# Fitting a nanobody to a streptococcal lipoprotein

The target is a putative lipoprotein from Streptococcus, possibly a single domain of it. The site lies mostly on beta strands, with a few loop residues alongside.

Target sequence: MKKNLLYGLLIISSLTLVSCSSTDASKGNISTSKIVKKSAKKMTKGEKMKNSLTHVKVGDFNKGGKDGSSKDEVVKLLGKETSATKNDTVETLMWKTGKVRIDVGFINNKVVSKAITGFLYKRDKVISLDDFDAIKTKTSYEIVTDKYGQPDELATTVMNGSEQTTGVWYSNIKGENDKANMTLNFTDGKLTQKNQIGIK

Starting nanobody: EVQLVESGGGVVQPGGSLRLSCAASGFNIFVFPMAWYRQAAGIERELIASIDFLSDADYVDSVKGRFTISRDNSENTMYLQMNSLRAEDTGLYYCARETLSGDPVDYWGQGTLVTVSS

Co-folded model of the target and the binder:
């Protein structure tokens, strides 16, 4: 089993740009001036890779990758891959930085799948069995992520004209053990199936 | 929507061969780690073979060299080629989809029975 799930703290935050560059007050009795650059938040390497991955178009697997990004386009977006593997007609390129791993699959030089793992999301809310039970079919991916945060793992394929997206949440799960998770499957952006293991 | 349907089980003599199939629907089999489990009478299901999204295969010692796991991505189907079958290979064989990181299993097939007897 190839399993490399290492904990990493990836902090994803949104900051409103302030029109002035003044900084907050300190809470200690040390009166030191702290210059804080607030014009833009610098993204981590993992966040940059995730954002670049959103621009990768997944082509229809059953139509030889139709409408998918080319390998050259993906390499331009993500940089040179860490490794490449070819099995039968599918080539998979992999990028890894820290705990974040991206895998992009190709047929005939066209993307047919993309996946990201190890992108740990720090959640404000621990996901419980009651939370899982409350998620209804047809709920959009965006509604789920707005409420429960982004998944730790995400994969997308297109099969016969329909986009299939799978998200797995396992960080900050209220569970029986460290393998507790929920898996949500979306077709064309709407929840079609959910599964959980070990959530309390 | 996610469904796994096994076939190819049957009765075979020791030393014989069988090829099991697992037809998948509702997801692309290429994307997920997949596995075969075996359940003998009175025993919990045991992992026997797995294949990851890079098509790297792994096997328990008792089947190494005799069983081969593979995928046909165009048919969305996983296979288990079983050669040199022994009486202890008798059992119910399940295909399984794992989470993207592999383990635990999130979907099971119904199982197909393999009987190795003279």
């Amino acid at each position: 089993m190839k399993k490399n799930l290492l904990y990493g703290l990836l902090i994803i935050s949104s900051l409103t740009l302030v029109s002035c560059s003044s900084t907050d007050a300190s809470k200690g009795n040390i009166s030191t001036s702290k210059i804080v650059k607030k014009s833009a938040k610098k993204m981590t390497k993992g966040e940059k890779m995730k954002n670049s991955l959103t621009h990768v178009k997944v082509g229809d697997f059953n139509k030889g990758g139709k409408d998918g990004s080319s390998k050259d386009e993906v390499v331009k977006l993500l940089g040179k891959e860490t490794s490449a593997t070819k099995n039968d007609t599918v080539e998979t390129l992999m990028w890894k930085t820290g705990k974040v791993r991206i895998d992009v699959g190709f047929i005939n030089n066209k993307v047919v799948s993309k996946a990201i793992t190890g992108f740990l999301y720090k959640r404000d809310k621990v996901i419980s069995l009651d939370d899982f039970d409350a998620i209804k079919t047809k709920t959009s991916y965006e509604i789920v992520t707005d409420k429960y945060g982004q998944p730790d793992e995400l994969a997308t394929t297109v099969m016969n004209g329909s986009e299939q997206t799978t998200g797995v949440w396992y960080s900050n799960i209220k569970g029986e053990n460290d393998k507790a998770n929920m898996t949500l499957n979306f077709t064309d952006g709407k929840l079609t199936q959910k599964n959980q293991i070990g959530i309390k | 929507e996610v469904q796994l349907v096994e076939s190819g089980g049957g009765v075979v003599q020791p030393g014989g061969s069988l090829r099991l199939s697992c037809a998948a629907s509702g997801f692309n089999i290429f994307v997920f780690p997949m596995a075969w489990y075996r359940q003998a009478a009175g025993i919990e299901r045991e992992l026997i073979a797995s294949i990851d999204f890079l098509s790297d295969a792994d096997y328990v010692d008792s089947v190494k060299g005799r069983f081969t796991i593979s995928r046909d991505n165009s048919e969305n189907t996983m296979y288990l080629q079983m050669n040199s079958l022994r009486a202890e290979d008798t059992g119910l064989y399940y295909c399984a989809r794992e989470t993207l990181s592999g383990d635990p299993v999130d979907y099971w097939g119904q199982g197909t029975l393999v009987t190795v007897s003279s």

Nothing here is measured in a lab: structures and outcomes alike are computed predictions. Numbering runs sequentially along each chain, with no antibody scheme. Each mutant is built on, and compared with, the best design so far, called the current lead.

## 1. S101P

What happens when S101P puts a proline into CDR3? The mutant ranks far worse and is dropped. Binder S101 hydrogen-bonds to target E153 through both backbone and side chain. Proline has neither an amide hydrogen nor a hydroxyl, and it restricts the loop's shape. Any of these could matter, but the mutant's placement is too uncertain to tell.

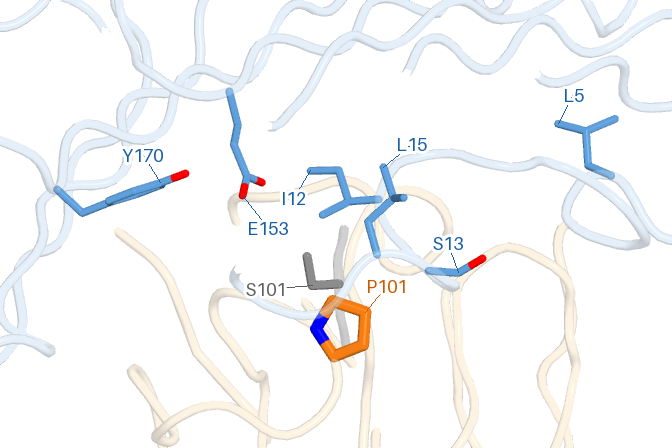
S101P near target E153 and Y170, with the old side chain gray, the new one orange and target residues blue. In every panel, a dashed line is a polar contact in that particular model; the text follows the consensus of the predictions, so the two can differ.

## 2. D56S

Does removing a CDR2 charge with D56S matter? The ranking hardly moves, so the current lead stays. Neither aspartate nor serine keeps a steady contact with the target, which probably explains the indifference.

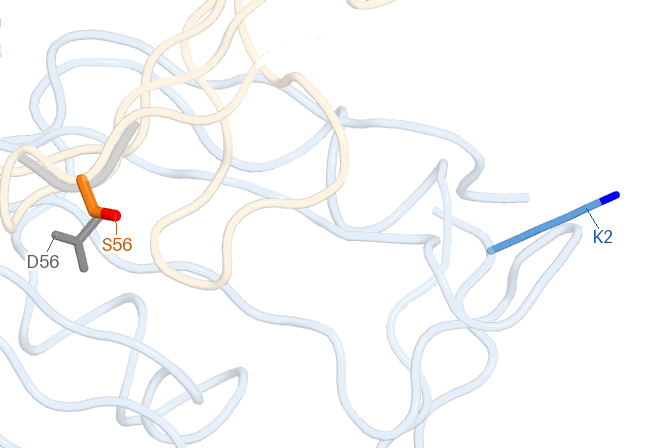
D56S, shown with target K2.

## 3. D58E

What about D58E, which lengthens an acidic CDR2 side chain? It also ranks about the same and is not kept. Aspartate grazes target M1 and glutamate grazes target N4, so one marginal contact replaces another.

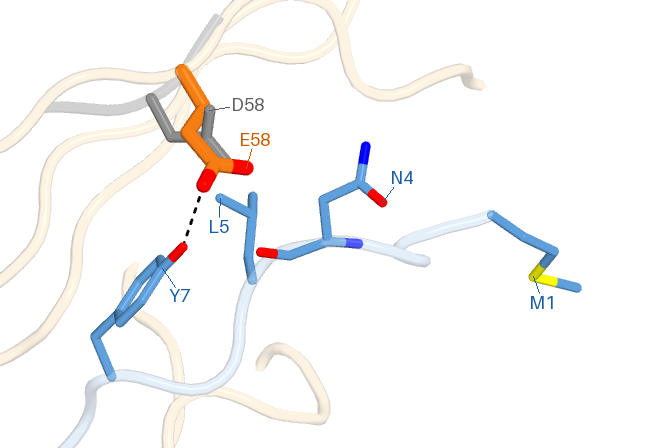
D58E with target M1, N4, L5 and Y7.

## 4. F53P

How does CDR2 take F53P, an aromatic ring traded for proline? This mutant ranks far better and becomes the current lead. Phenylalanine rests against target R101 and D103, whereas proline only brushes target T92. In CDR1, binder N28 gains a hydrogen bond to target T157 as binder V31 loses its packing there. A bulky nonpolar ring may suit that charged patch poorly, or proline may favorably shape the loop.

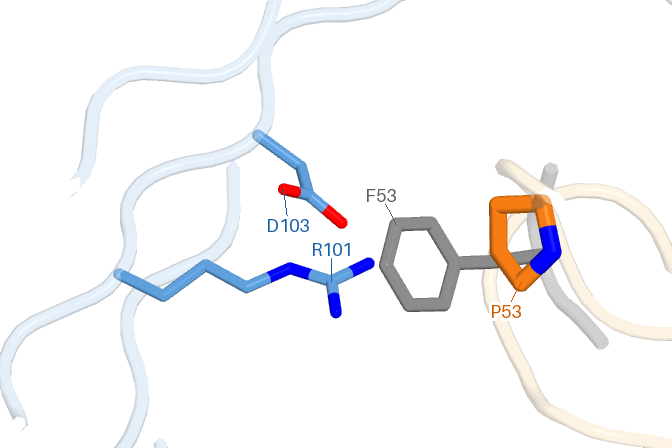
F53P beside target R101 and D103.

## 5. Y107F

What does deleting a CDR3 hydroxyl with Y107F do? The rank is essentially unchanged, and tyrosine stays. The hydrogen bond to target N185 disappears while the ring still lies against target Q193 and N195, suggesting that the bond adds little.

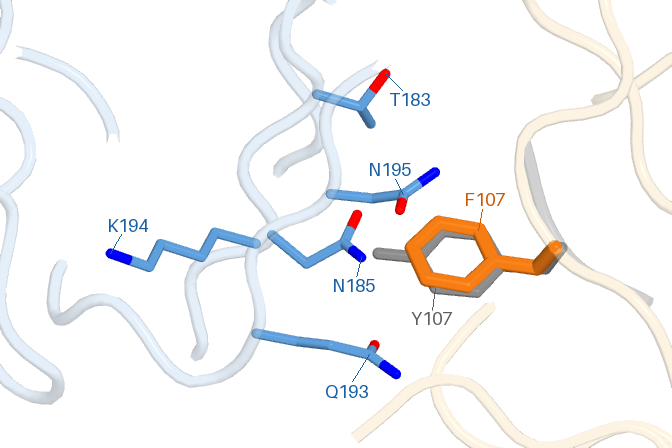
Y107F among target N185, Q193 and N195.

## 6. D52A/P53Y/R97G

Where does D52A/P53Y/R97G, spanning CDR2 and CDR3, land? It ranks far worse, leaving the current lead in place. Beforehand, binder D52 has no steady contact, P53 brushes target T92, and R97 skims target T166, T183 and N185. Afterward, no reliable arrangement is predicted. Such light contacts do not explain the fall. An aromatic ring back at position 53 or altered loop shapes might, but the edits cannot be separated.

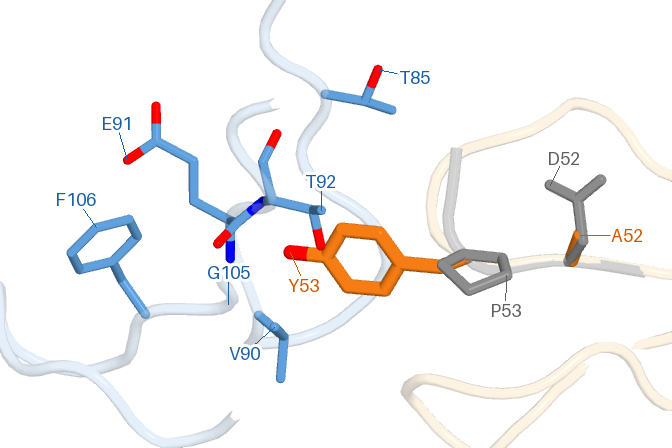
P53Y and D52A laid onto the earlier design's pose, near target T85, V90 and T92.

## 7. P104R

What follows when P104R brings a long, positive side chain into CDR3? The result ranks far better and takes over as the current lead. Proline sits against target I197; arginine instead lies along target Y170 and K179 and hydrogen-bonds to the backbone of target D178. Its reach and hydrogen-bond donors appear to suit this loop region.

The nanobody also shifts, so the benefit may be distributed. Binder D103 and V105 gain backbone hydrogen bonds to target K179 and N181, and binder D106 bonds to target T183. Meanwhile, binder N28 lets go of target T157, and binder L100 of target L154.

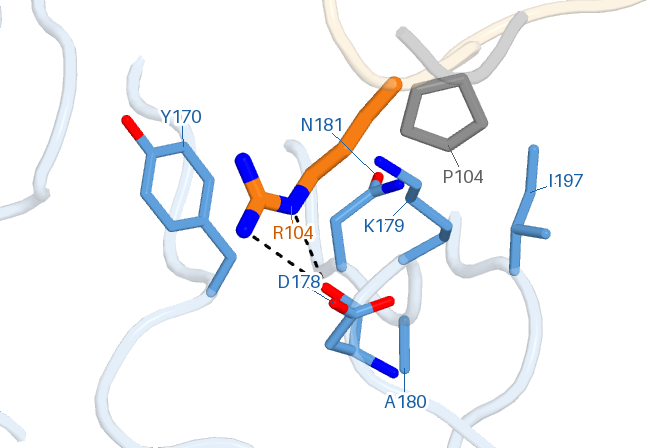
P104R with target Y170, D178, K179 and I197.

## 8. P33A

Does replacing a CDR1 proline through P33A have an effect? The mutant ranks level with the current lead and is set aside. Neither residue steadily touches the target. Contacts appear elsewhere, including a salt bridge from binder D103 to target K179, without lifting the rank.

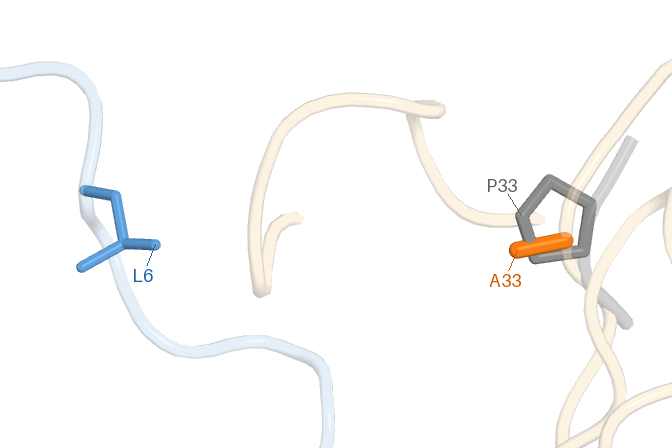
P33A, shown with target L6.

## 9. N28L/E98R/D106Q

How does N28L/E98R/D106Q fare across CDR1 and CDR3? It ranks better, and all three edits carry forward. Binder N28 packs only against target M159, while leucine also covers target F61 and T157, a plausible match for a largely nonpolar patch. Position 98 has no steady contact either way. Binder Q106 keeps the backbone bond to target N195 but loses aspartate's bond to target T183.

Elsewhere, binder V105 settles onto target I197, while binder F30, L100 and S101 each give up a contact. Leucine is an appealing explanation, but no mutant isolates it.

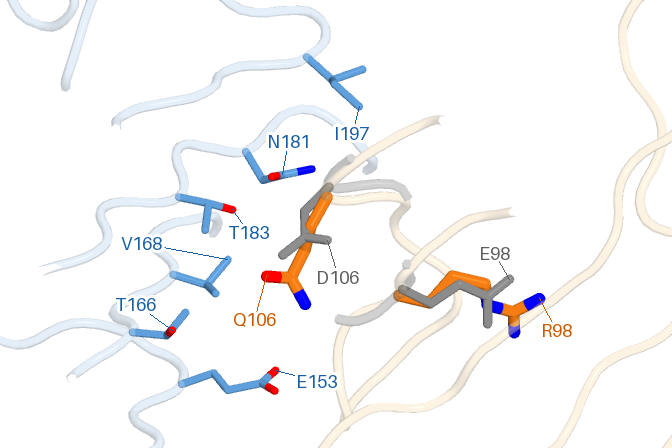
D106Q and E98R with target E153, N181 and T183.

## 10. Y107N

What if Y107N swaps the whole ring for a small amide? The rank holds about steady, and the edit is not adopted. Tyrosine lies against target T183, Q193 and N195 and bonds to target N185; asparagine scarcely reaches N195. New hydrogen bonds may compensate, from binder R97 to target N185 and from binder S101 to target T117 and Y170.

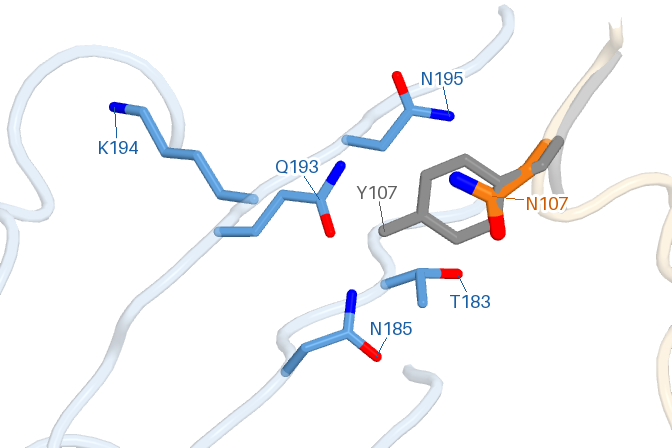
Y107N near target T183, N185, Q193 and N195.

## 11. F30T/V31L/L100K

What comes of changing three nonpolar residues with F30T/V31L/L100K? The mutant ranks far worse and is discarded. Binder F30 nestles against target F61, V90 and V112, whereas threonine hydrogen-bonds to target N87. Binder L31 packs against target T157, which valine only grazes. Binder K100 keeps the backbone bond to target E153 but trades packing with target T117 and E153 for A115 and A155.

The nanobody shifts, and its L28, F32 and L54 each lose packing. Uncovering the hydrophobic patch beneath F30 is a plausible cost, though no single edit can be blamed.

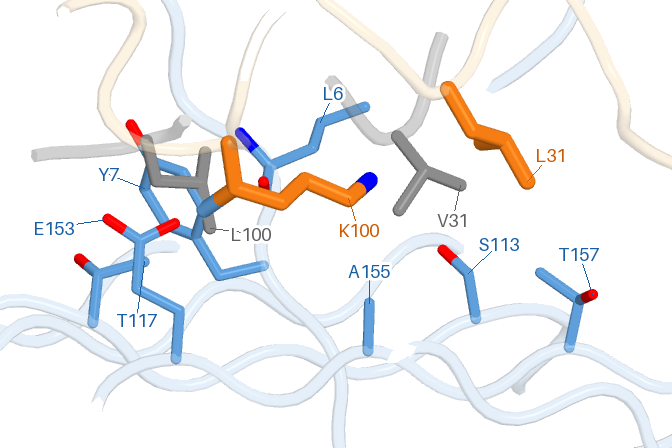
L100K and V31L with target T117, E153, A155 and T157.

## 12. S55D/A57T/R98E

Does the extra negative charge of S55D/A57T/R98E register? Hardly: the mutant ranks about the same, and the current lead stands. Aspartate preserves serine's hydrogen bond to target N87 and adds some packing, while binder positions 57 and 98 still lack steady contacts. Reversing E98R here without evident cost hints that it contributes little.

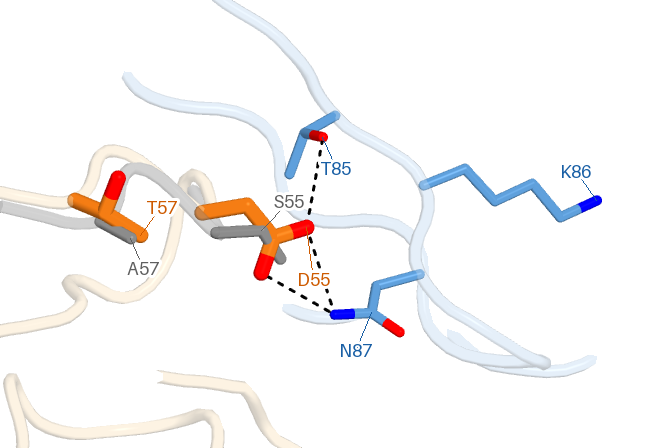
S55D and A57T beside target T85, K86 and N87.

## 13. Y107H

How does the smaller ring of Y107H compare? It roughly ties, so tyrosine remains. Histidine keeps only the packing against target N195. With phenylalanine and asparagine also tolerated, this position looks permissive despite tyrosine's broad contact.

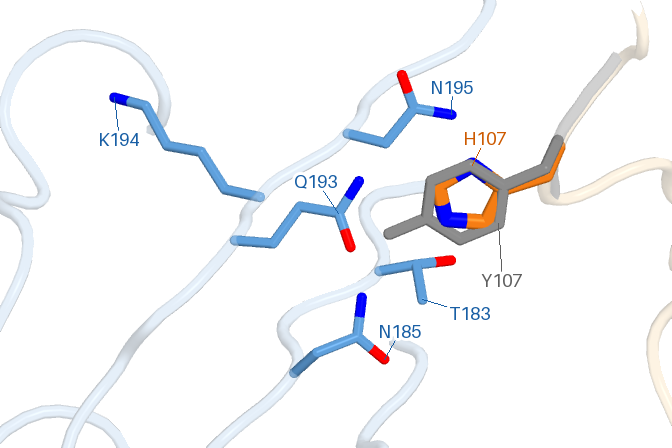
Y107H with target N185, Q193 and N195.

## 14. V31I/S101T/R104Q

Which way does V31I/S101T/R104Q move the design? It ranks worse and is not carried forward. Isoleucine firms up valine's light contacts with target S113 and T157, and threonine bonds to target E153 where serine leans on target T117. Glutamine still meets target K179 but lacks arginine's contacts with target Y170 and D178. Binder V105 also loses its hold on target N181 and I197. Loosening this stretch of CDR3 may outweigh the gains, although R104Q is not tested alone.

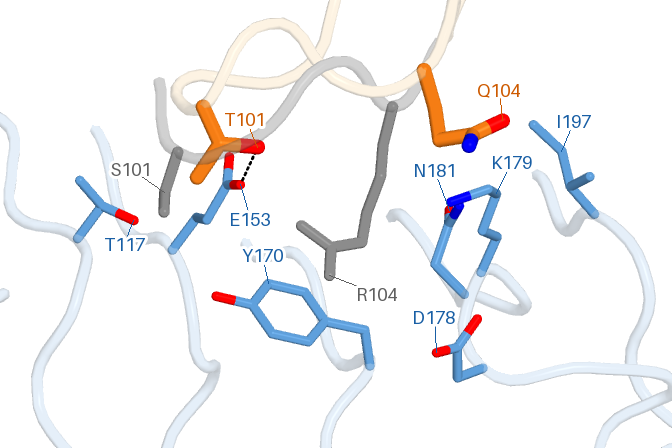
R104Q and S101T among target T117, E153, Y170, D178 and K179.

## 15. R97T

What does R97T do at the base of CDR3? The ranking stays about where it is, and arginine is retained. Its faint contacts with target T166, T183 and N185 vanish, while binder S101 gains a hydrogen bond to target T117. Arginine seems dispensable here, though that does not show that the earlier glycine is harmless.

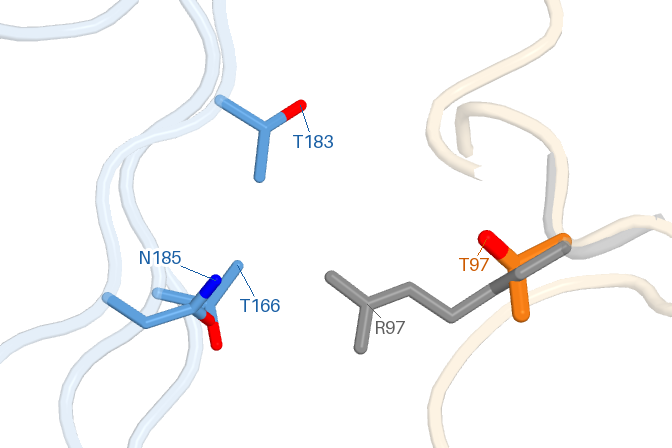
R97T near target T166, T183 and N185.

## What the predictions favor

The best design overall carries N28L/F53P/E98R/P104R/D106Q. It ranks far better than the start, and its interface is confidently predicted.

Final nanobody: EVQLVESGGGVVQPGGSLRLSCAASGFLIFVFPMAWYRQAAGIERELIASIDPLSDADYVDSVKGRFTISRDNSENTMYLQMNSLRAEDTGLYYCARRTLSGDRVQYWGQGTLVTVSS

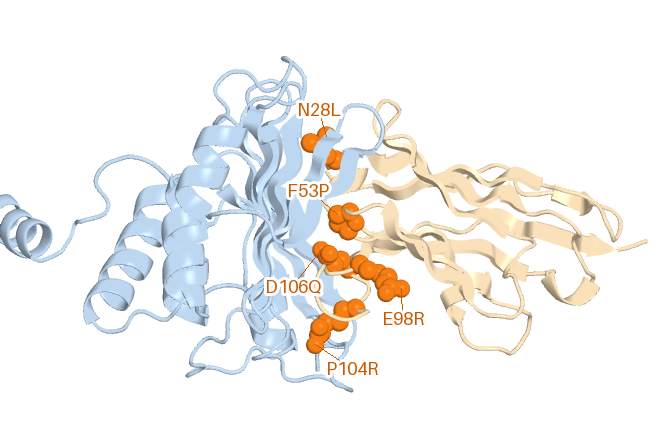
The final complex, with the target pale blue, the binder pale orange and side chains that differ from the start as orange spheres.

The predictions most clearly favor proline over phenylalanine at binder position 53, and arginine at 104, reaching target Y170, D178 and K179. With less direct support, they favor hydrophobic side chains at binder 28 and 30 around target F61, and leucine at binder 100 beside target T117. Backbone hydrogen bonds from binder 100, 105 and 106 to target E153, N181 and N195 appear to anchor CDR3.

Binder positions 33, 55 to 58, 98 and 107 tolerate the substitutions tried, and 97 accepts threonine. The predictions argue against proline at 101, and against combinations that make 30 and 100 polar, shorten arginine 104, or put a ring at 53 while trimming 52 and 97.